Designing an antibody against a DUF4926 domain-containing protein

Target sequence: MNLLQAYEVVDSIYLLILDSAGKKALVVDTTDNGSVALLFETYEEETKVLNIAYNDRWNAIEVTVGVE

Starting antibody variable domains: VH: EVQLVESGGGLVQPGGSLRLSCAASGFTFRYYILSWVRQAPGKGLEWVATISIIGDKIYYLDSVKGRFTISRDSSKNTLYLQMNSLRAEDTAVYYCAPDRPGGFEYWGQGTLVTVSS VL: DIQMTQSPSSLSASVGDRVTITCKASQNISKYLAWYQQKPGKAPKTLIYLASNLATGVPSRFSGSGSGTDFTLTISSLQPEDFATYFCLQTYSDPLTFGQGTKVEIK

Here is the predicted structure of the unmutated complex.
């Protein structure tokens, strides 16, 4: 599964994007075009998704992405 | 320039009240879970309270539950802690703690609360 | 509640030594662990967030590793200014919990 596919199927207001290389964590507001634009400026659509989990504290879907 | 400024501390008698504020400048609290953390003189850090991004989830340290109220005002970019029925063990420096995933991003200098007769 | 067990409680080391401090969580906290440095009379300073990410302005001799329950802060070559107390913090779930701290003394 790639990042665009995950983005299209998640059903939450917030996403937490966690970088497997340890660079940064990104909070994405899926209702805000600027926030979504930053997501795809930061990671390519084809970026591999390593894990998806619910994060109760953030009320968000946690998406772990693989980067080289 | 990024700043966190905690204010509202002071000397108060047991049973008294104080209201702490934390104002952010150079960034907005948008997308932050916000916490208050305190440190008694010579002691470690202790979590006090947390408020979620939209304010729908609120958690308190057991010993302050019912006495302290955390709130946030996004229009003023400010976090609050209303402290009632203060006790000597509440004496500490209080820090505003804006959390982004994986930890508190910034620290201010804190505000000192002293509860003494 | 999640318990954070930090070890050692204190250590003495020489300038240039490699120093390792550990935190163990009582349950899986993913990568939601941070490391802080605090000197007497000062506010804490963020060293590491999300287990392994170096905060802005922190020297590259500091590094963090781990995921799940076992986490490590490493100082590759201890410097005189690294005399401080170090704390871990889990931010996976409320209540947030700190480790008890590790006091690092320079010989």
């Amino acid at each position: 599964m790639n990042l665009l596919q995950a983005y299209e199927v998640v059903d939450s207001i917030y996403l937490l994007i966690l970088d497997s290389a340890g660079k940064k964590a990104l909070v994405v507001d899926t209702t805000d075009n600027g926030s979504v634009a930053l997501l795809f400026e930061t990671y390519e659509e084809e970026t591999k998704v390593l894990n998806i989990a619910y994060n109760d504290r953030w009320n968000a879907i946690e998406v772990t992405v693989g980067v080289e | 320039e990024v700043q966190l400024v905690e204010s509202g501390g002071g000397l108060v008698q047991p049973g008294g009240s104080l209201r702490l504020s934390c104002a952010a400048s150079g960034f907005t609290f948008r997308y932050y879970i916000l916490s208050w953390v305190r440190q008694a003189p010579g002691k470690g850090l202790e979590w006090v309270a947390t408020i979620s991004i939209i304010g729908d989830k609120i958690y308190y340290l057991d010993s302050v539950k019912g006495r302290f109220t955390i709130s946030r005002d996004s229009s003023k970019n400010t976090l609050y802690l209303q402290m009632n029925s203060l006790r000597a063990e509440d004496t500490a420096v209080y820090y505003c703690a804006p959390d982004r995933p994986g930890g508190f991003e910034y620290w201010g200098q804190g505000t000192l609360v002293t509860v003494s007769s | 509640d999640i318990q954070m067990t930090q070890s050692p409680s204190s250590l003495s080391a020489s300038v240039g030594d490699r120093v390792t401090i550990t935190c163990k969580a009582s349950q899986n906290i993913s990568k939601y662990l941070a490391w802080y440095q605090q000197k007497p009379g000062k506010a804490p300073k963020t060293l590491i967030y999300l287990a392994s990410n170096l905060a802005t302005g922190v020297p590259s001799r500091f590094s963090g590793s781990g995921s799940g329950t076992d986490f490590t802060l490493t100082i590759s070559s201890l410097q005189p200014e690294d005399f401080a107390t170090y704390f871990c913090l889990q931010t996976y779930s409320d209540p947030l919990t700190f480790g008890q701290g590790t006091k690092v003394e320079i010989k």

The site spans the target's strand residues Tyr14, Leu16, Leu18, Leu26 and Val27, a loop from Gly22 to Ala25, and a stretch from Tyr54 to Glu62 that includes the helical Asp56, Arg57 and Trp58. Numbering runs sequentially along each chain, without a standard antibody scheme. All structures and binding effects here are inferred by computation, not observed.

What happens when heavy-chain Y31R, K57N and P101N come together? Tyr31 rests against target Tyr14, Val27 and Asp29, and Lys57 hydrogen-bonds to the backbone of target Asp56. Pro101 sits among target Leu16, Ala25, Val27 and Trp58.

Result: The calculation strongly disfavors this variant and finds no reliable binding arrangement, so the starting design stays. Polar side chains may suit this largely hydrophobic surface poorly, but no single replacement can be blamed.

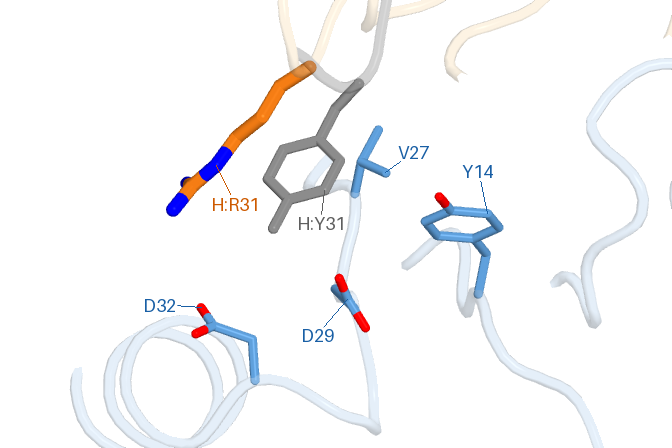
Heavy-chain Y31R laid onto the earlier pose near target Tyr14, Val27 and Asp29, with the old side chain gray, the new one orange and target residues blue. These views use one predicted model apiece and draw its polar contacts as dashes; the text counts only contacts that most of the models share.

What does light-chain D94E do? Asp94, in CDR-L3, lies against target Arg57 and forms a salt bridge with it.

Result: The replacement is predicted to be tolerated, without gain, and Asp94 stays. Glutamate makes the same contacts, suggesting that either acid can reach the arginine.

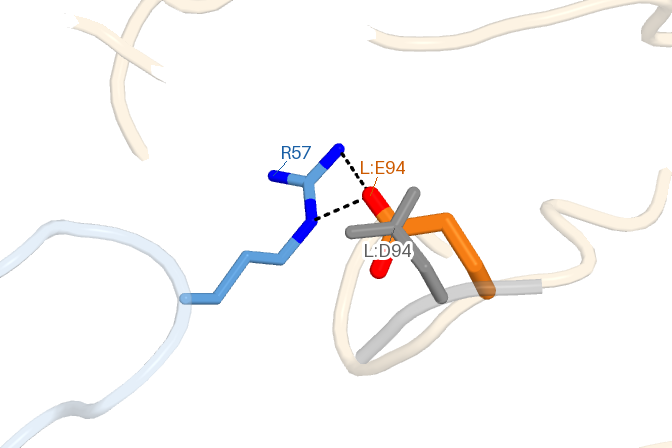
Light-chain D94E beside target Arg57.

How do heavy-chain I33L, K57R and D99E fare together? Ile33 touches target Arg57 and Trp58, Lys57 bonds to the target Asp56 backbone, and Asp99 pairs with target Arg57.

Result: Predicted affinity increases greatly, and this becomes the best design so far. Leu33 and Glu99 preserve their predecessors' contacts. Heavy-chain Arg57 keeps the backbone bond, adding a salt bridge to target Asp56 and hydrogen bonds to target Tyr54 and Asn59. Nearby, heavy-chain Asp56 and Tyr59 bond to target Asn59 and Asp56, respectively. Arginine's broad charged tip may organize this network, although the gain belongs to the three replacements jointly.

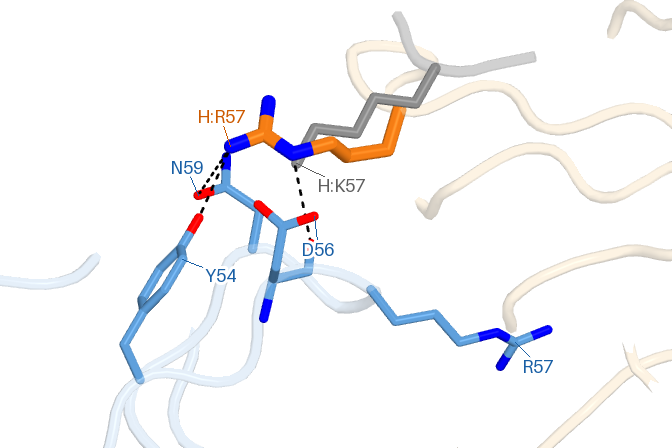
Heavy-chain K57R with target Tyr54, Asp56, Arg57 and Asn59.

What about heavy-chain Y31T and D56F with light-chain L96I? Tyr31 covers target Tyr14, Val27 and Asp29, heavy-chain Asp56 bonds to target Asn59, and Leu96 touches target Arg57.

Result: The variant is predicted to bind worse and is set aside. Ile96 retains its contact, but Thr31 reaches only Val27 and Phe56 finds no stable partner. Heavy-chain Tyr59 also loses its hold on the target. Reduced coverage and lost hydrogen bonds could both contribute.

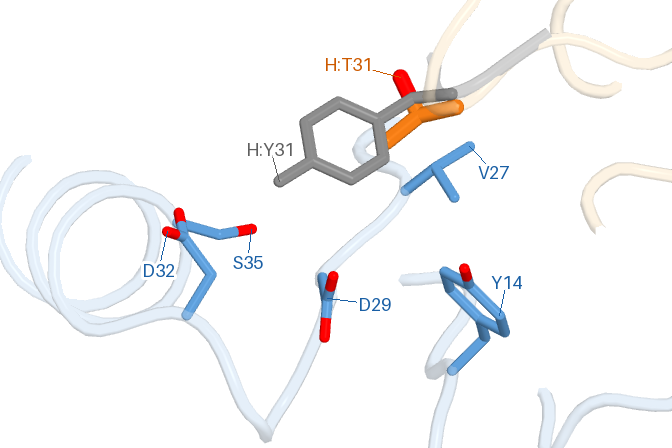
Heavy-chain Y31T near target Tyr14, Val27 and Asp29.

What follows from heavy-chain R100Y alone? Arg100, in CDR-H3, only grazes target Ala25 and Trp58.

Result: The calculation favors this replacement, and it is carried forward. Tyr100 lies along target Ala25, Leu26 and Val27 and hydrogen-bonds to the Val27 backbone. A flat ring probably suits this nonpolar stretch better than a flexible, charged side chain does.

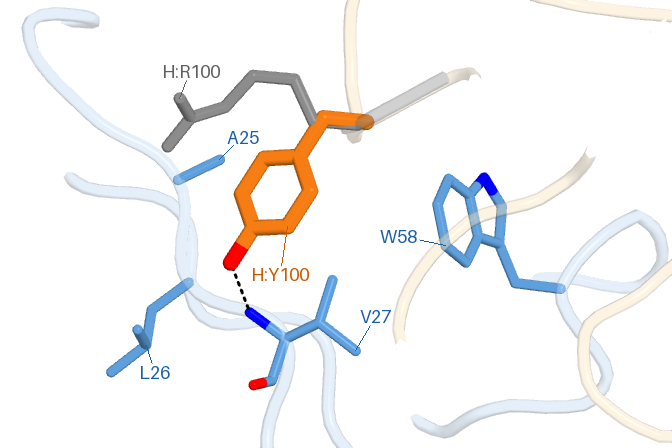
Heavy-chain R100Y with target Ala25, Leu26, Val27 and Trp58.

How does heavy-chain Y100H compare? It puts a smaller ring in place of the tyrosine that spans target Ala25 to Val27.

Result: Predicted affinity is essentially unchanged, and Tyr100 stays. Histidine touches only Ala25 and lacks the backbone bond, so the contacts do not explain the tie. Having a ring may matter more than making that bond.

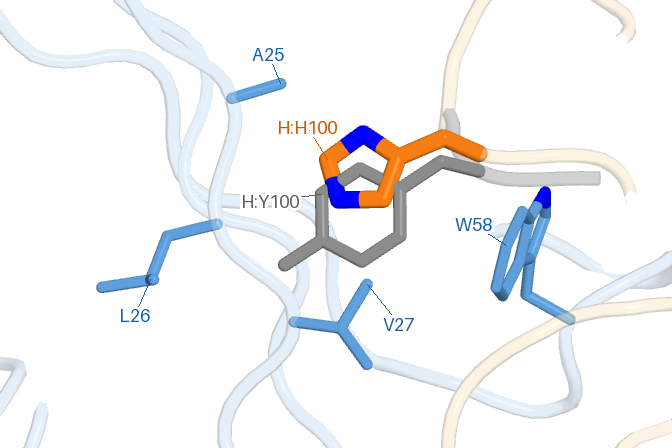
Heavy-chain Y100H with target Ala25, Leu26 and Val27.

What if heavy-chain R30N, L33Y and Y100M are combined? Arg30 forms salt bridges with target Asp29 and Asp32, Leu33 touches target Arg57 and Trp58, and Tyr100 lies along target Ala25 to Val27.

Result: The combination is predicted to be very damaging and is dropped. Asn30 loses the salt bridges, and Met100 touches only Val27. Tyr33 adds bonds to the backbone of target Arg57 and Trp58, but heavy-chain Tyr31 and Ile53 lose packing. The bulkier residue may displace its neighbors, though its effect is not isolated.

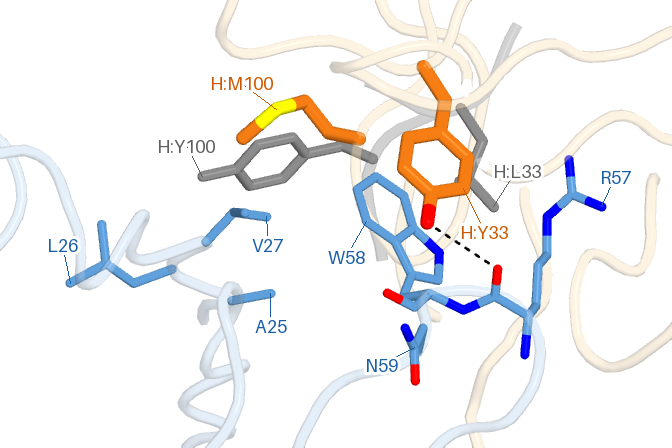
Heavy-chain Y100M and L33Y with target Ala25, Leu26, Val27, Arg57 and Trp58.

What comes of heavy-chain L33I and I53F with light-chain L96R? Leu33 touches target Arg57 and Trp58, Ile53 meets target Tyr14 and Trp58, and Leu96 rests on target Arg57.

Result: Predicted affinity decreases sharply, so none of these is kept. Phe53 additionally reaches target Val27, while Ile33 touches only Trp58. Light-chain Arg96 brings a positive charge close to target Arg57. Repulsion is a plausible cause, although the other replacements may share responsibility.

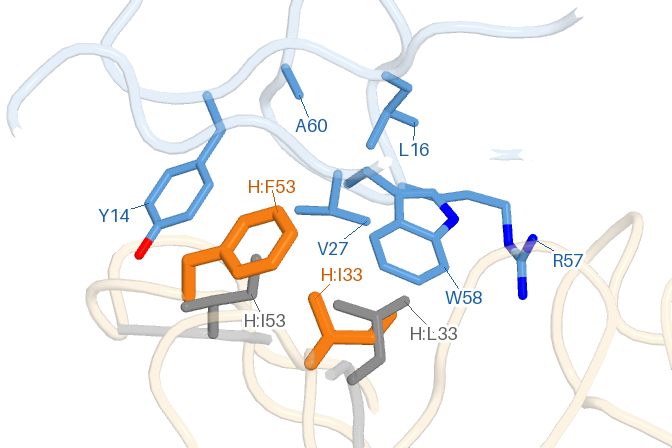
Heavy-chain I53F and L33I with target Tyr14, Val27, Arg57 and Trp58.

How do heavy-chain R30N and Y100L fare with light-chain D94Q? Arg30 pairs with target Asp29 and Asp32, Tyr100 covers target Ala25 to Val27, and Asp94 pairs with target Arg57.

Result: This variant is disfavored by the calculation and is not retained. Asn30 has no lasting contact, Leu100 touches target Lys24 instead, and Gln94 meets target Arg57 without a salt bridge. Losing either the charge pairs or the ring could account for the decline.

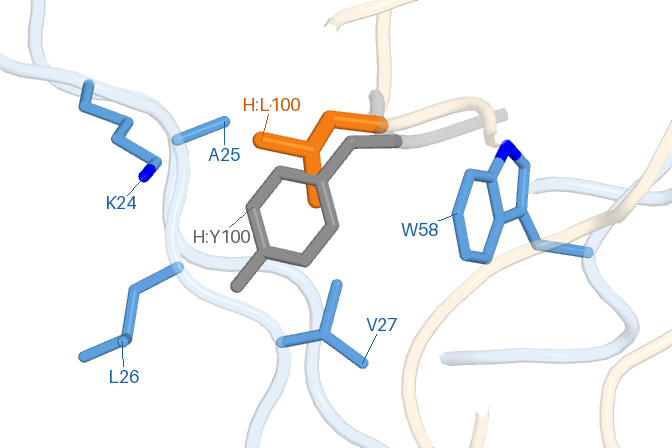
Heavy-chain Y100L with target Lys24, Ala25, Leu26 and Val27.

What does heavy-chain L33A do by itself? Leu33, in CDR-H1, sits against target Arg57 and Trp58.

Result: The variant is predicted to bind far worse, with no dependable pose, and Leu33 stays. Alanine's methyl group is probably too small to fill the space that leucine or isoleucine occupies beside the tryptophan.

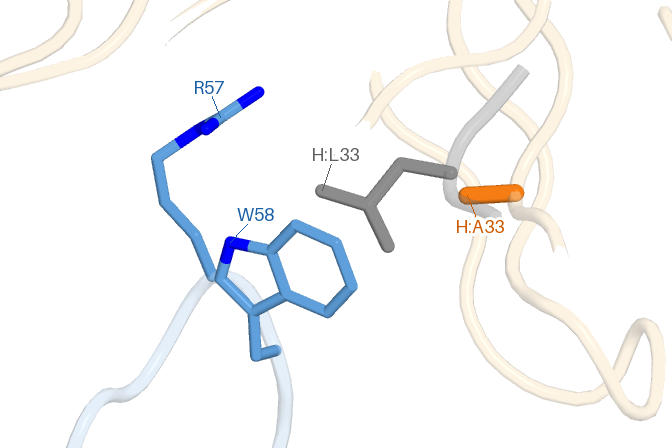
Heavy-chain L33A laid onto the earlier pose beside target Arg57 and Trp58.

What happens with light-chain Y32I, Y92W and L96E? Tyr32 hydrogen-bonds to target Glu62, Tyr92 only brushes target Arg57, and Leu96 lies against that arginine.

Result: The calculation strongly disfavors the set, which is discarded. No trustworthy pose emerges, so there are no new contacts to interpret. Isoleucine cannot make tyrosine's side-chain hydrogen bond, but the added bulk or charge elsewhere might also matter.

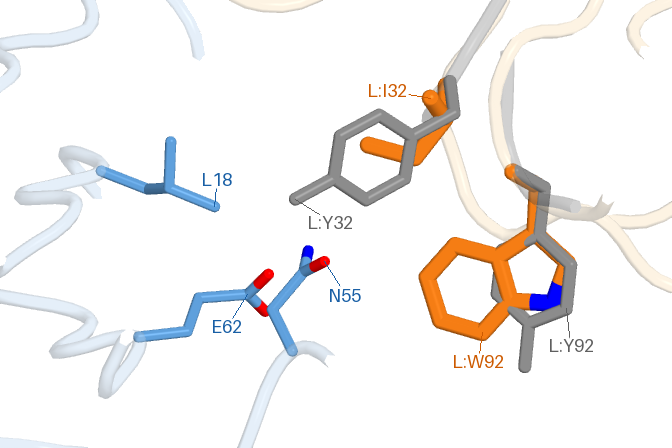
Light-chain Y32I and Y92W laid onto the earlier pose near target Leu18, Asn55 and Glu62.

What is the effect of light-chain Y49N? This framework tyrosine bonds to the target Lys23 backbone in the starting design, but has no steady contact in the best design so far.

Result: The replacement is predicted to be advantageous and is carried forward. Asn49 makes no steady contact either, and light-chain Asn53 loses a bond to the target Lys23 backbone. The contacts leave this gain unexplained.

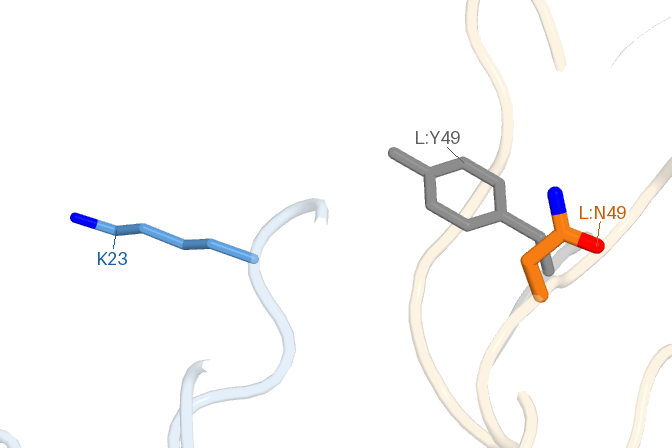
Light-chain Y49N near target Lys23.

How does heavy-chain Y100L behave alone? Tyr100 now stretches from target Lys24 to Val27, still bonding to the Val27 backbone.

Result: Predicted affinity decreases, so Tyr100 remains. Leucine touches only Lys24, and hydrogen bonds elsewhere are rearranged, with several lost. Since histidine is tolerated here, a flat ring seems more useful than hydrophobicity alone.

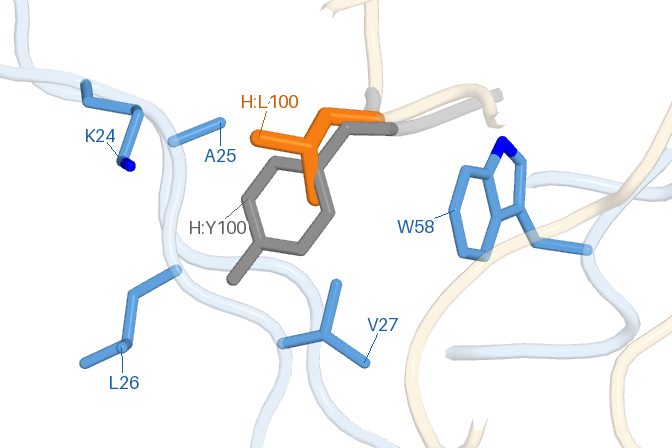
Heavy-chain Y100L alongside target Lys24, Ala25, Leu26 and Val27.

What about heavy-chain Y31F? At this stage Tyr31, in CDR-H1, contacts only target Val27.

Result: The calculation has no clear preference, and Tyr31 is kept. Phenylalanine makes the same contact, suggesting that the hydroxyl contributes little.

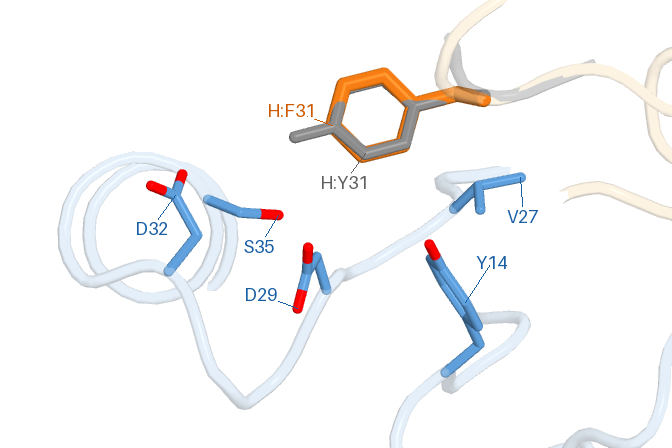
Heavy-chain Y31F near target Tyr14, Val27 and Asp29.

How does light-chain D94E fare in the current background? Asp94 still forms its salt bridge with target Arg57.

Result: Predicted binding is again about level, and Asp94 stays. Glutamate preserves the bridge and adds packing against the arginine, so the extra length appears to matter little.

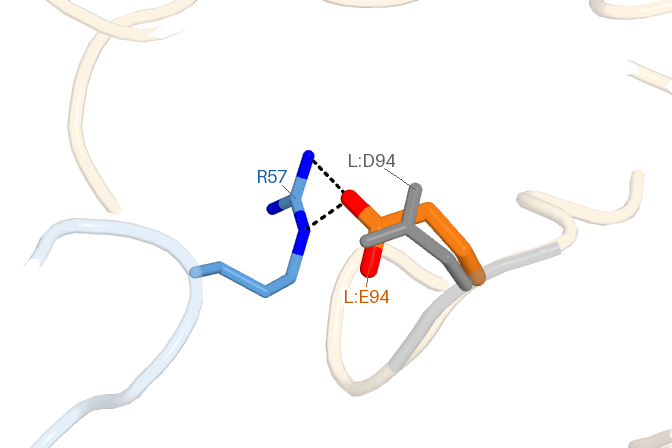
Light-chain D94E next to target Arg57.

The best design overall carries heavy-chain I33L, K57R, D99E and R100Y with light-chain Y49N. It has a confidently modelled interface and is predicted to bind far better than the starting design.

Final sequences: VH: EVQLVESGGGLVQPGGSLRLSCAASGFTFRYYLLSWVRQAPGKGLEWVATISIIGDRIYYLDSVKGRFTISRDSSKNTLYLQMNSLRAEDTAVYYCAPEYPGGFEYWGQGTLVTVSS VL: DIQMTQSPSSLSASVGDRVTITCKASQNISKYLAWYQQKPGKAPKTLINLASNLATGVPSRFSGSGSGTDFTLTISSLQPEDFATYFCLQTYSDPLTFGQGTKVEIK

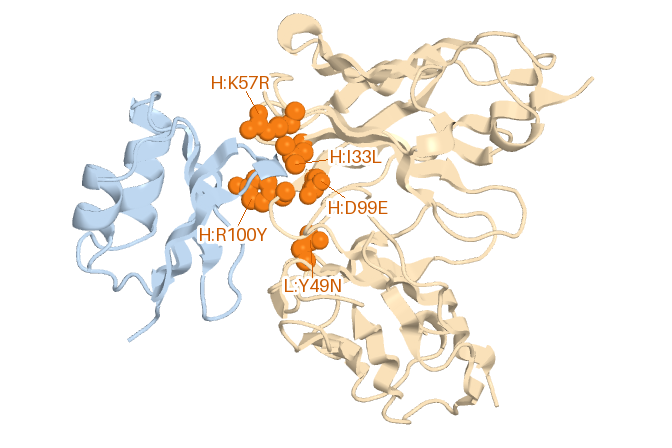
The final complex, with the target pale blue, the antibody pale orange and side chains that differ from the start as orange spheres.

For this target, the predictions favor surrounding its Arg57 with acids, namely heavy-chain Glu99 and either aspartate or glutamate at light-chain 94, with light-chain Leu96 alongside. Target Trp58 and its hydrophobic neighbors are met by heavy-chain Leu33, Ile53 and Pro101, and position 33 appears to need a substantial aliphatic side chain. Along target Lys24 to Val27, the predictions favor rings: tyrosine or histidine at heavy-chain 100, with tyrosine or phenylalanine serving equally at 31.

The favored design meets target Tyr54, Asp56 and Asn59 with a polar network from heavy-chain Asp56, Arg57 and Tyr59, while light-chain Tyr32 bonds to target Asn55 and Glu62. Asparagine is preferred to tyrosine at light-chain 49, for unclear reasons.

The clearest choices to avoid are alanine at heavy-chain 33 and leucine or arginine at heavy-chain 100. With less certainty, because they appear only in combinations, the predictions also discourage placing a positive charge beside target Arg57, removing salt bridges, and putting polar residues against the target's hydrophobic patch.